# Fitting a minibinder to a Streptomyces RAMA domain-containing protein

A surface that mixes exposed hydrocarbon with polar groups poses two problems at once. A binder must cover the greasy patches, yet replace the hydrogen bonds of any amide or backbone group it shields from water. This site on a RAMA domain-containing protein from Streptomyces was such a surface, with loops set between strands and helices.

Target sequence: MTTGPETVEFDETQIGRGLKPVAQHGRVVVANGVVELYGDGGEPVDRAPAGAVVAKPMAVTFGQNLALTMNGTRWNVSPGWGRHVGRPSAMWAMFGIRRQVKALHAAIEAHAGRTPAG

Starting design, a 74-residue minibinder: MTLKELIEEIKKMGSVIAYFLVYDIIKLSKKHGLSEKELLEFLKEKLEILKKYGFDEDEIYKKLYKEVKKMIEN

A model of the two together, with the target as the first chain:
Amino acid sequence: MTTGPETVEFDETQIGRGLKPVAQHGRVVVANGVVELYGDGGEPVDRAPAGAVVAKPMAVTFGQNLALTMNGTRWNVSPGWGRHVGRPSAMWAMFGIRRQVKALHAAIEAHAGRTPAG
Amino acid sequence: MTLKELIEEIKKMGSVIAYFLVYDIIKLSKKHGLSEKELLEFLKEKLEILKKYGFDEDEIYKKLYKEVKKMIEN
């Protein structure tokens, strides 16, 4: 009854605004009903209550990005991409990143109370 | 500008989205049988999808979209 949604954290996150990266090795934390974005140096980038965040997977990247709208800003985040940036194998890392995008999306929805039981 | 030059400009942006904007273009250009105009139309289609995510507010997006339209009409 008192158990809330789990805290989840995603390392090595590319955080972008539009077509430019803001961070290549950032972090996303979803905890206590709040979504927080951190840049390469651990600096805060943005934060908002999960209920005030609109999260959508992006088909143009085959689900490798989650589009996050918060505080009037549209971010595009790709958890785990930082581990593979600049490598020839980046393309075939995409399935692992897609899994992390799905996990991030689900965490946001759960913390926002928008996900039905199941 | 040429399609090759456009692709290189997009790659320089460095984001995951920029990577995937050109990923299928490069792959499709290797299959033969698709014209530059067909590839540009495919790229334009991807940009239209990005507009639904609010990218039409982004300065780099606006410049890219305008250039793609210009190249198609050329």

Initially, the binder's second helix laid V16, I17, Y19 and F20 across the target's L19, M58, T61, W81 and neighboring residues. Its third helix met the target's V60, while loop residues and the fourth helix gathered around the target's L19.

Nothing was measured in the lab: all structures and outcomes here were computed. Each trial was made from, and compared with, the working design, the best one up to that point.

## Trial 1: K46L/L50D

K46L/L50D made predicted affinity fall sharply. In the binder's third helix, L50 had rested on the target's V60, which K46 only grazed. The variant had no reliable placement on the target. A carboxylate is a poor partner for valine, so L50D was a plausible cause, though the two substitutions were not separated.

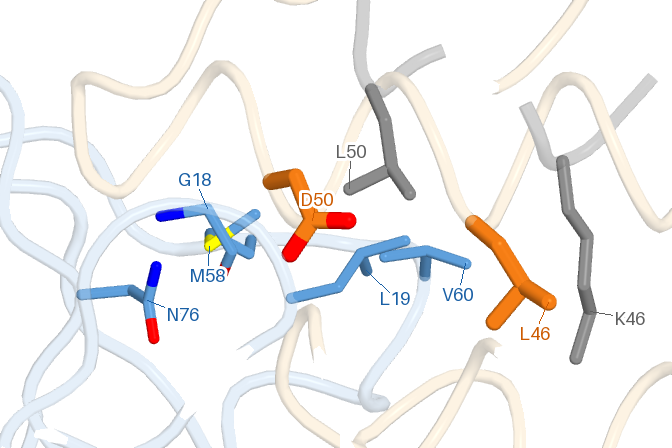
K46L and L50D, laid onto the earlier pose near the target's M58 and V60, with old side chains gray, new ones orange and target residues blue. These views use one predicted model apiece and draw its polar contacts as dashes; the text follows the consensus of the predictions, so the two can differ.

## Trial 2: A18V/L64Y

With A18V/L64Y, computed binding went far down. The binder's A18, in the second helix, and L64, in the fourth, had only brushed the target's L19. Both replacements were larger, and no trustworthy complex emerged. Crowding was possible, but such faint contacts explained little.

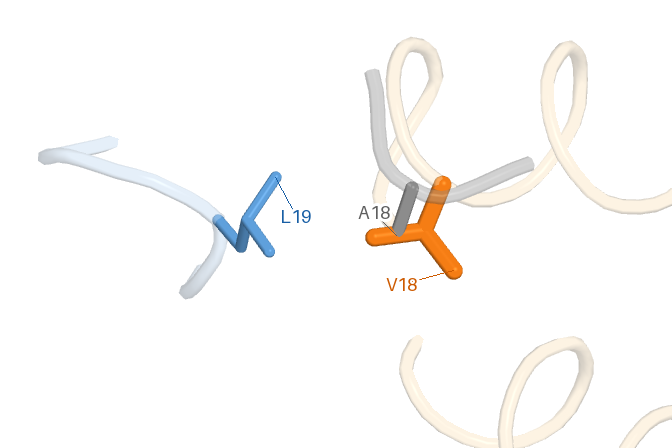
A18V beside the target's L19.

## Trial 3: V16S/Y19F

Predicted affinity rose with V16S/Y19F. At the start of the binder's second helix, V16 had lain against the target's Q14, T61, N65 and W81, with a backbone hydrogen bond to Q14. Serine kept that bond and the W81 contact, and added hydrogen bonds to Q14 and N65. One turn along, F19 still met the target's W81 but lacked tyrosine's contact with M91.

A small hydroxyl probably suited the two amides better than valine's methyl groups, although neither substitution could be credited alone. Both entered the working design.

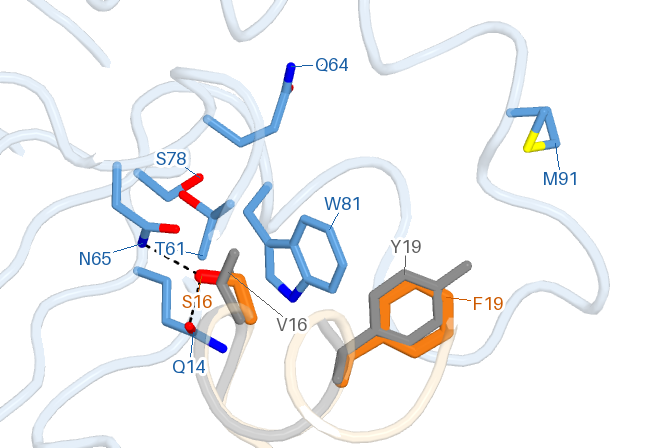
V16S and Y19F among the target's Q14, N65, W81 and M91.

## Trial 4: D24Y/F55S

D24Y/F55S brought a large fall in predicted affinity and left the binder's placement uncertain. The binder's loop residue F55 had covered the target's G18, L19 and M58, whereas D24, in the second helix, scarcely reached the target's F62. Serine could hardly replace a ring over that nonpolar patch, but the added tyrosine might also have interfered.

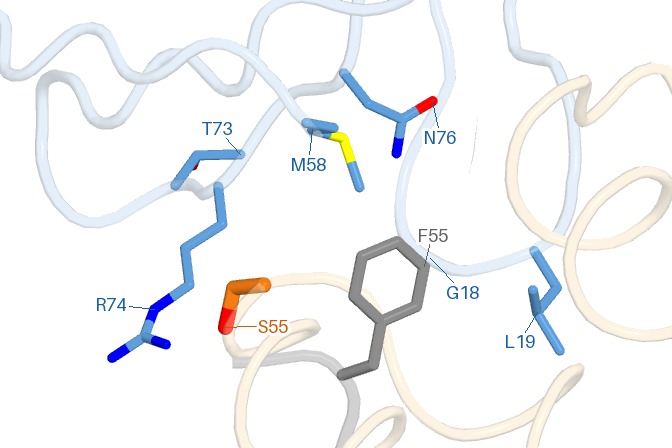
F55S, laid onto the earlier pose near the target's G18, L19 and M58.

## Trial 5: S15Q

Computed binding went down with S15Q alone. In the loop before the binder's second helix, S15 had hydrogen-bonded to the backbone of the target's L19 and touched P21. Glutamine kept only the P21 contact, probably because its polar end reached too far.

The binder's D58 gained a bond to that same backbone, but its M13 lost contact with the target's L19, and its Y53 lost a bond to the backbone of the target's P57. Serine stayed.

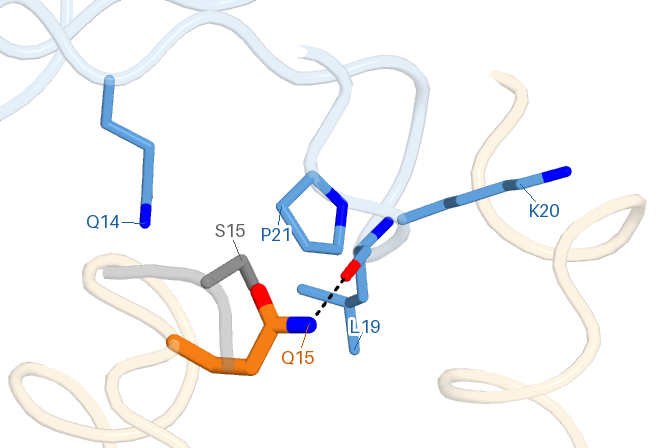
S15Q near the target's L19 and P21.

## Trial 6: F19I/K46I

Predicted affinity dropped steeply with F19I/K46I, and no dependable pose was found. The binder's F19 had leaned on the target's W81, while K46 lay at the fringe of the target's V60. Tyrosine and phenylalanine had both offered the tryptophan an aromatic partner, which isoleucine could not. That loss may have mattered, but K46I remained an alternative explanation.

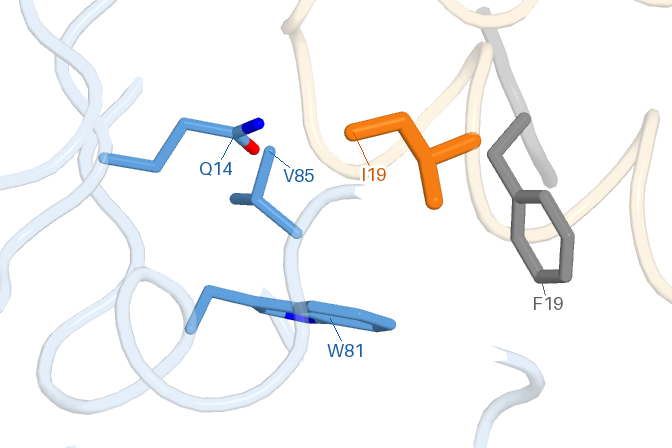
F19I near the target's Q14 and W81.

## Trial 7: G14S/D58N

G14S/D58N sent computed binding far down, leaving no credible complex. Both substitutions lay in binder loops. G14 had made backbone hydrogen bonds to the target's Q14 and Q24, and D58 had sat against the target's G18. Serine may have restricted a turn that glycine allowed, or the loss of aspartate's charge may have been responsible.

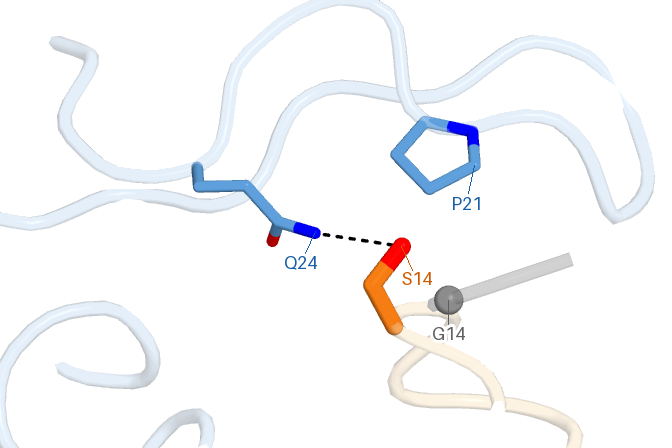
G14S near the target's P21 and Q24.

## Trial 8: D58S

On its own, D58S caused a large fall in predicted affinity. The binder's D58 had touched the target's G18, and with serine the binder could not be placed reliably. That small contact hardly explained so large an effect. Since asparagine had also removed the charge, the carboxylate may have been important, perhaps in shaping the loop or facing the target's nearby R17.

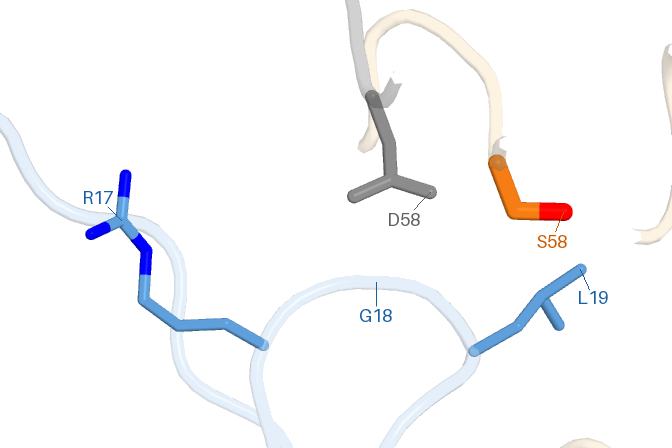
D58S, laid onto the earlier pose beside the target's R17, G18 and L19.

## Trial 9: F20M/G54V

Computed binding went down with F20M/G54V. From the binder's second helix, F20 had reached the target's T61, F62, Q64 and W81. Methionine kept only T61 and Q64, losing both aromatic partners. In a binder loop, G54 had been at the edge of the target's R74, and valine instead touched the target's G18.

Meanwhile the binder's F55 lost that G18 contact, M13 left the target's L19, and Y53 lost its bond to the target's P57. Either a poorly filled pocket or a disturbed loop could have accounted for the result.

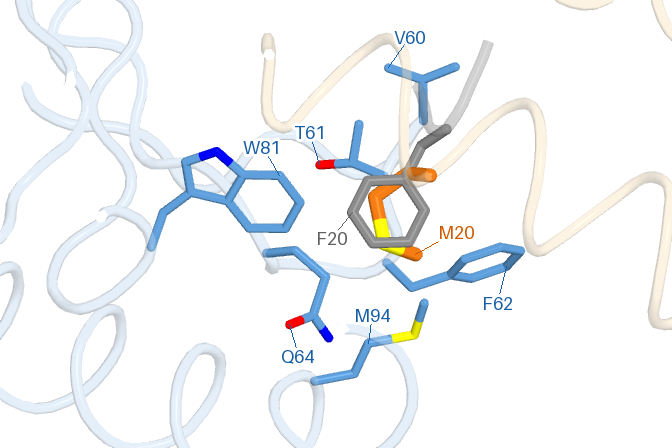
F20M among the target's T61, F62, Q64 and W81.

## Trial 10: M13Q/E57I

For M13Q/E57I, predicted affinity fell a long way, and the pose became unreliable. M13, ending the binder's first helix, had lain on the target's L19, and the binder's loop residue E57 had just reached the target's R74. The pair put an amide beside a leucine and removed an acid near an arginine. Either could have been costly.

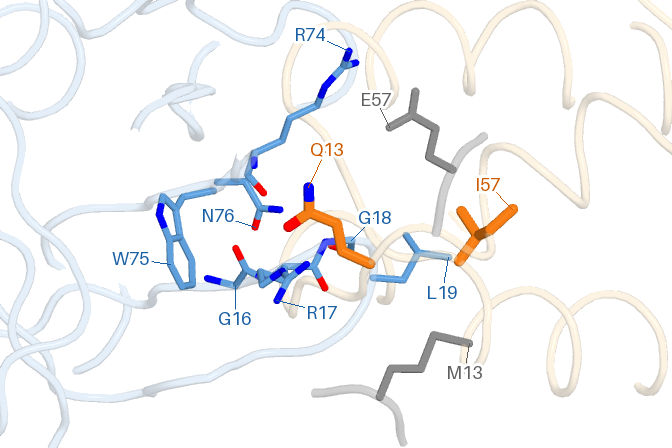
M13Q and E57I, laid onto the earlier pose near the target's L19 and R74.

## Trial 11: M13F/Y61R

M13F/Y61R drove computed binding steeply down. The binder's M13 had contacted the target's L19, and Y61, in the fourth helix, had skimmed it. No convincing complex remained. Position 13 stayed hydrophobic this time, so polarity there could not explain both losses. The rigid ring, or arginine's charge near the leucine, may have fitted badly.

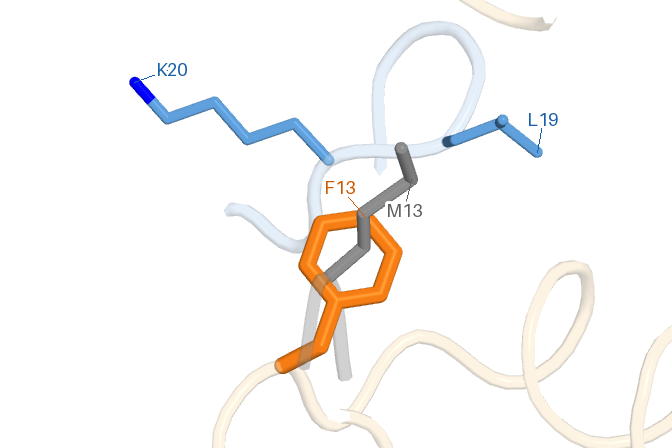
M13F near the target's L19 and K20.

## Trial 12: A18V/F20E

Predicted affinity fell heavily with A18V/F20E, even though several contacts appeared. The binder's V18 now pressed on the target's L19, which alanine had merely brushed. E20 kept the target's T61 and F62 and hydrogen-bonded to Q64, but lost W81.

Elsewhere, the binder's Y53 gained the target's V60 while losing its bond to P57. The binder's D58 gained packing and a hydrogen bond with the target's L19, which M13 no longer touched. Both replacements of F20 had given up W81, and glutamate also brought charge into a largely nonpolar pocket. This suggested a preference for the ring, though A18V had also appeared in an earlier steep decline.

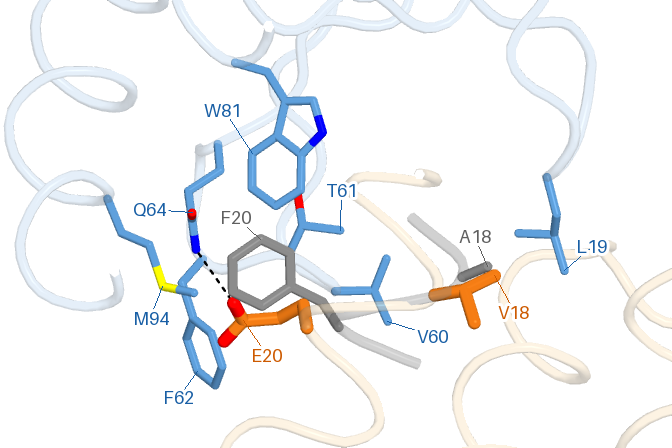
A18V and F20E with the target's L19, F62, Q64 and W81.

## Trial 13: I17V/F42Y

Computed binding went up with I17V/F42Y. In the binder's second helix, I17 had contacted the target's M58, N65 and N76. The shorter valine kept M58 and N65, released N76, and added L19 and T61. Position 42, in the third helix, made no lasting target contact with either ring.

The binder's S15 gained packing on the target's L19, and S16 traded a hydrogen bond to the target's Q14 for one to S78. The binder's F20 lost the target's F62, and Y53 lost its bond to P57. Valine may have let the helix settle more snugly, but an indirect effect of F42Y could not be excluded. Both were carried forward.

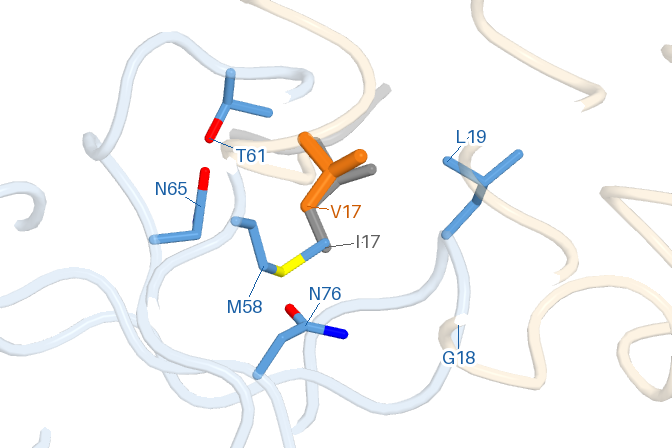
I17V among the target's L19, M58, T61, N65 and N76.

## Trial 14: I49L

I49L produced a large fall in predicted affinity. In the binder's third helix, isoleucine had rested on the target's V60, and leucine made no persistent target contact. The binder's S16 also switched its hydrogen bond from the target's S78 back to Q14. Moving one branch along the side chain apparently spoiled the fit to V60, though the size of the effect was hard to explain.

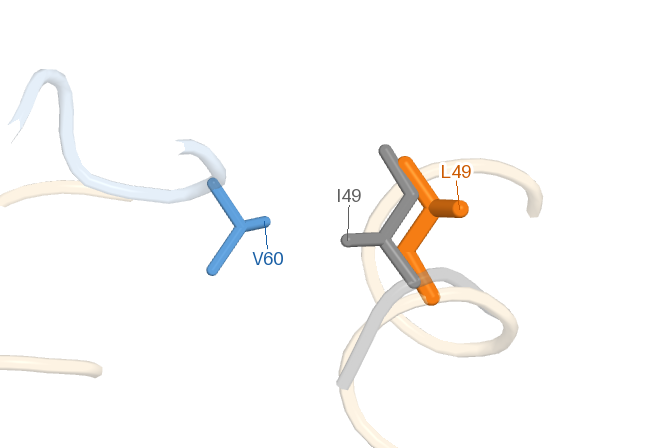
I49L near the target's V60.

## Trial 15: L50I

With L50I, computed binding went far down and no reliable pose survived. The neighboring binder residue, L50, had also lain on the target's V60. Isoleucine is just as greasy but branches closer to the backbone. Together with the earlier aspartate variant, this suggested a need for leucine's particular shape.

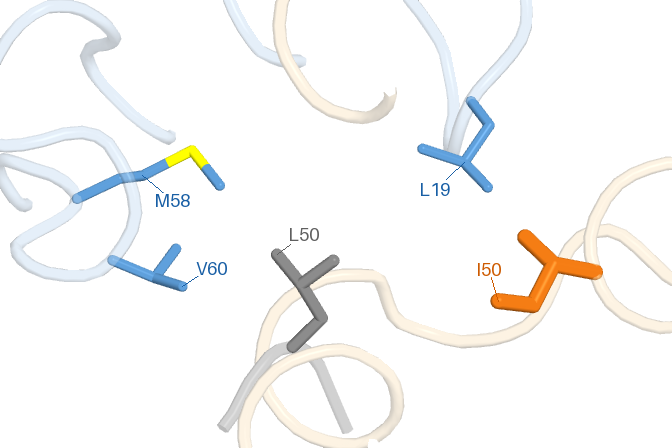
L50I, laid onto the earlier pose near the target's M58 and V60.

## Trial 16: I49E

Predicted affinity rose with I49E. Like isoleucine, glutamate at binder position 49 touched the target's V60, perhaps with its methylene groups while the charge stayed in water. The binder's S16 regained its hydrogen bond to the target's Q14 and lost the one to S78. The same switch had accompanied I49L, so it could not by itself explain the gain. Keeping the V60 contact distinguished glutamate from leucine, but the contacts did not show why it surpassed isoleucine. The substitution was retained.

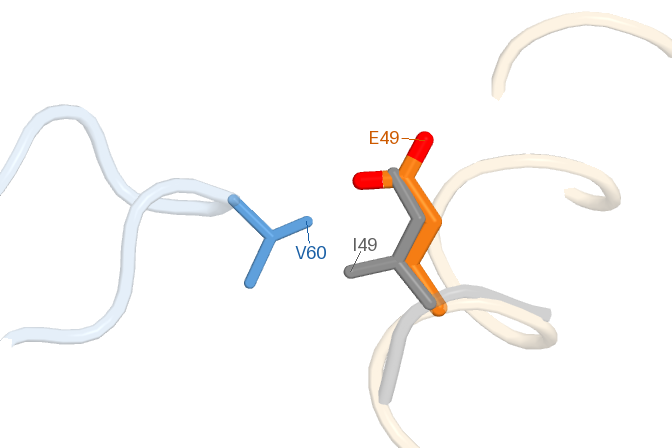
I49E beside the target's V60.

## The resulting design

The best design carried V16S/I17V/Y19F/F42Y/I49E. Its predicted affinity was far above that of the starting design, and its interface was modelled with confidence.

Final sequence: MTLKELIEEIKKMGSSVAFFLVYDIIKLSKKHGLSEKELLEYLKEKLEELKKYGFDEDEIYKKLYKEVKKMIEN

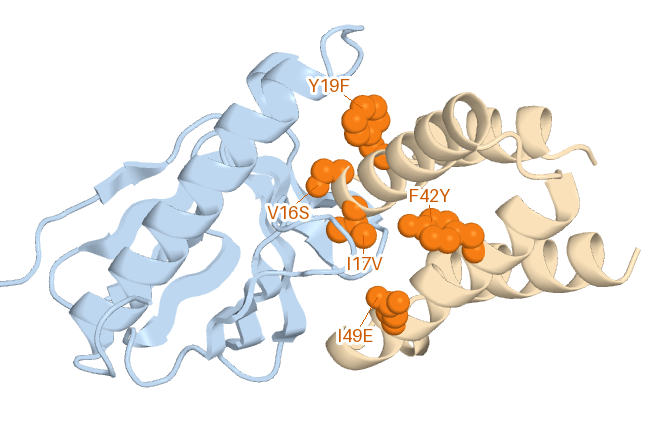
The whole final complex, with the target pale blue, the binder pale orange and side chains that differ from the start as orange spheres.

## What this target wants from a binder

Near the target's Q14, Q24 and N65, the predictions favored a compact polar turn: glycine at binder position 14 and serines at 15 and 16. Beside it they favored valine at 17, against the target's L19, M58 and T61, and aromatic rings at 19 and 20, against the target's W81. Of these choices, only S15 was tested alone.

Around the target's G18 and L19, the favored binder kept F55 and D58, supported by I60 and Y61, while its Y53 covered the target's M58 and A67. At the target's V60, shape appeared to count for more than greasiness: the predictions favored leucine at binder position 50 and glutamate at 49, with K46 alongside.

The clearest substitutions to avoid were S15Q, D58S, I49L and L50I, each of which lowered predicted affinity by itself. Paired substitutions also argued, less firmly, against removing the binder's rings at 19, 20 and 55, enlarging G14 or A18, or replacing M13 or K46.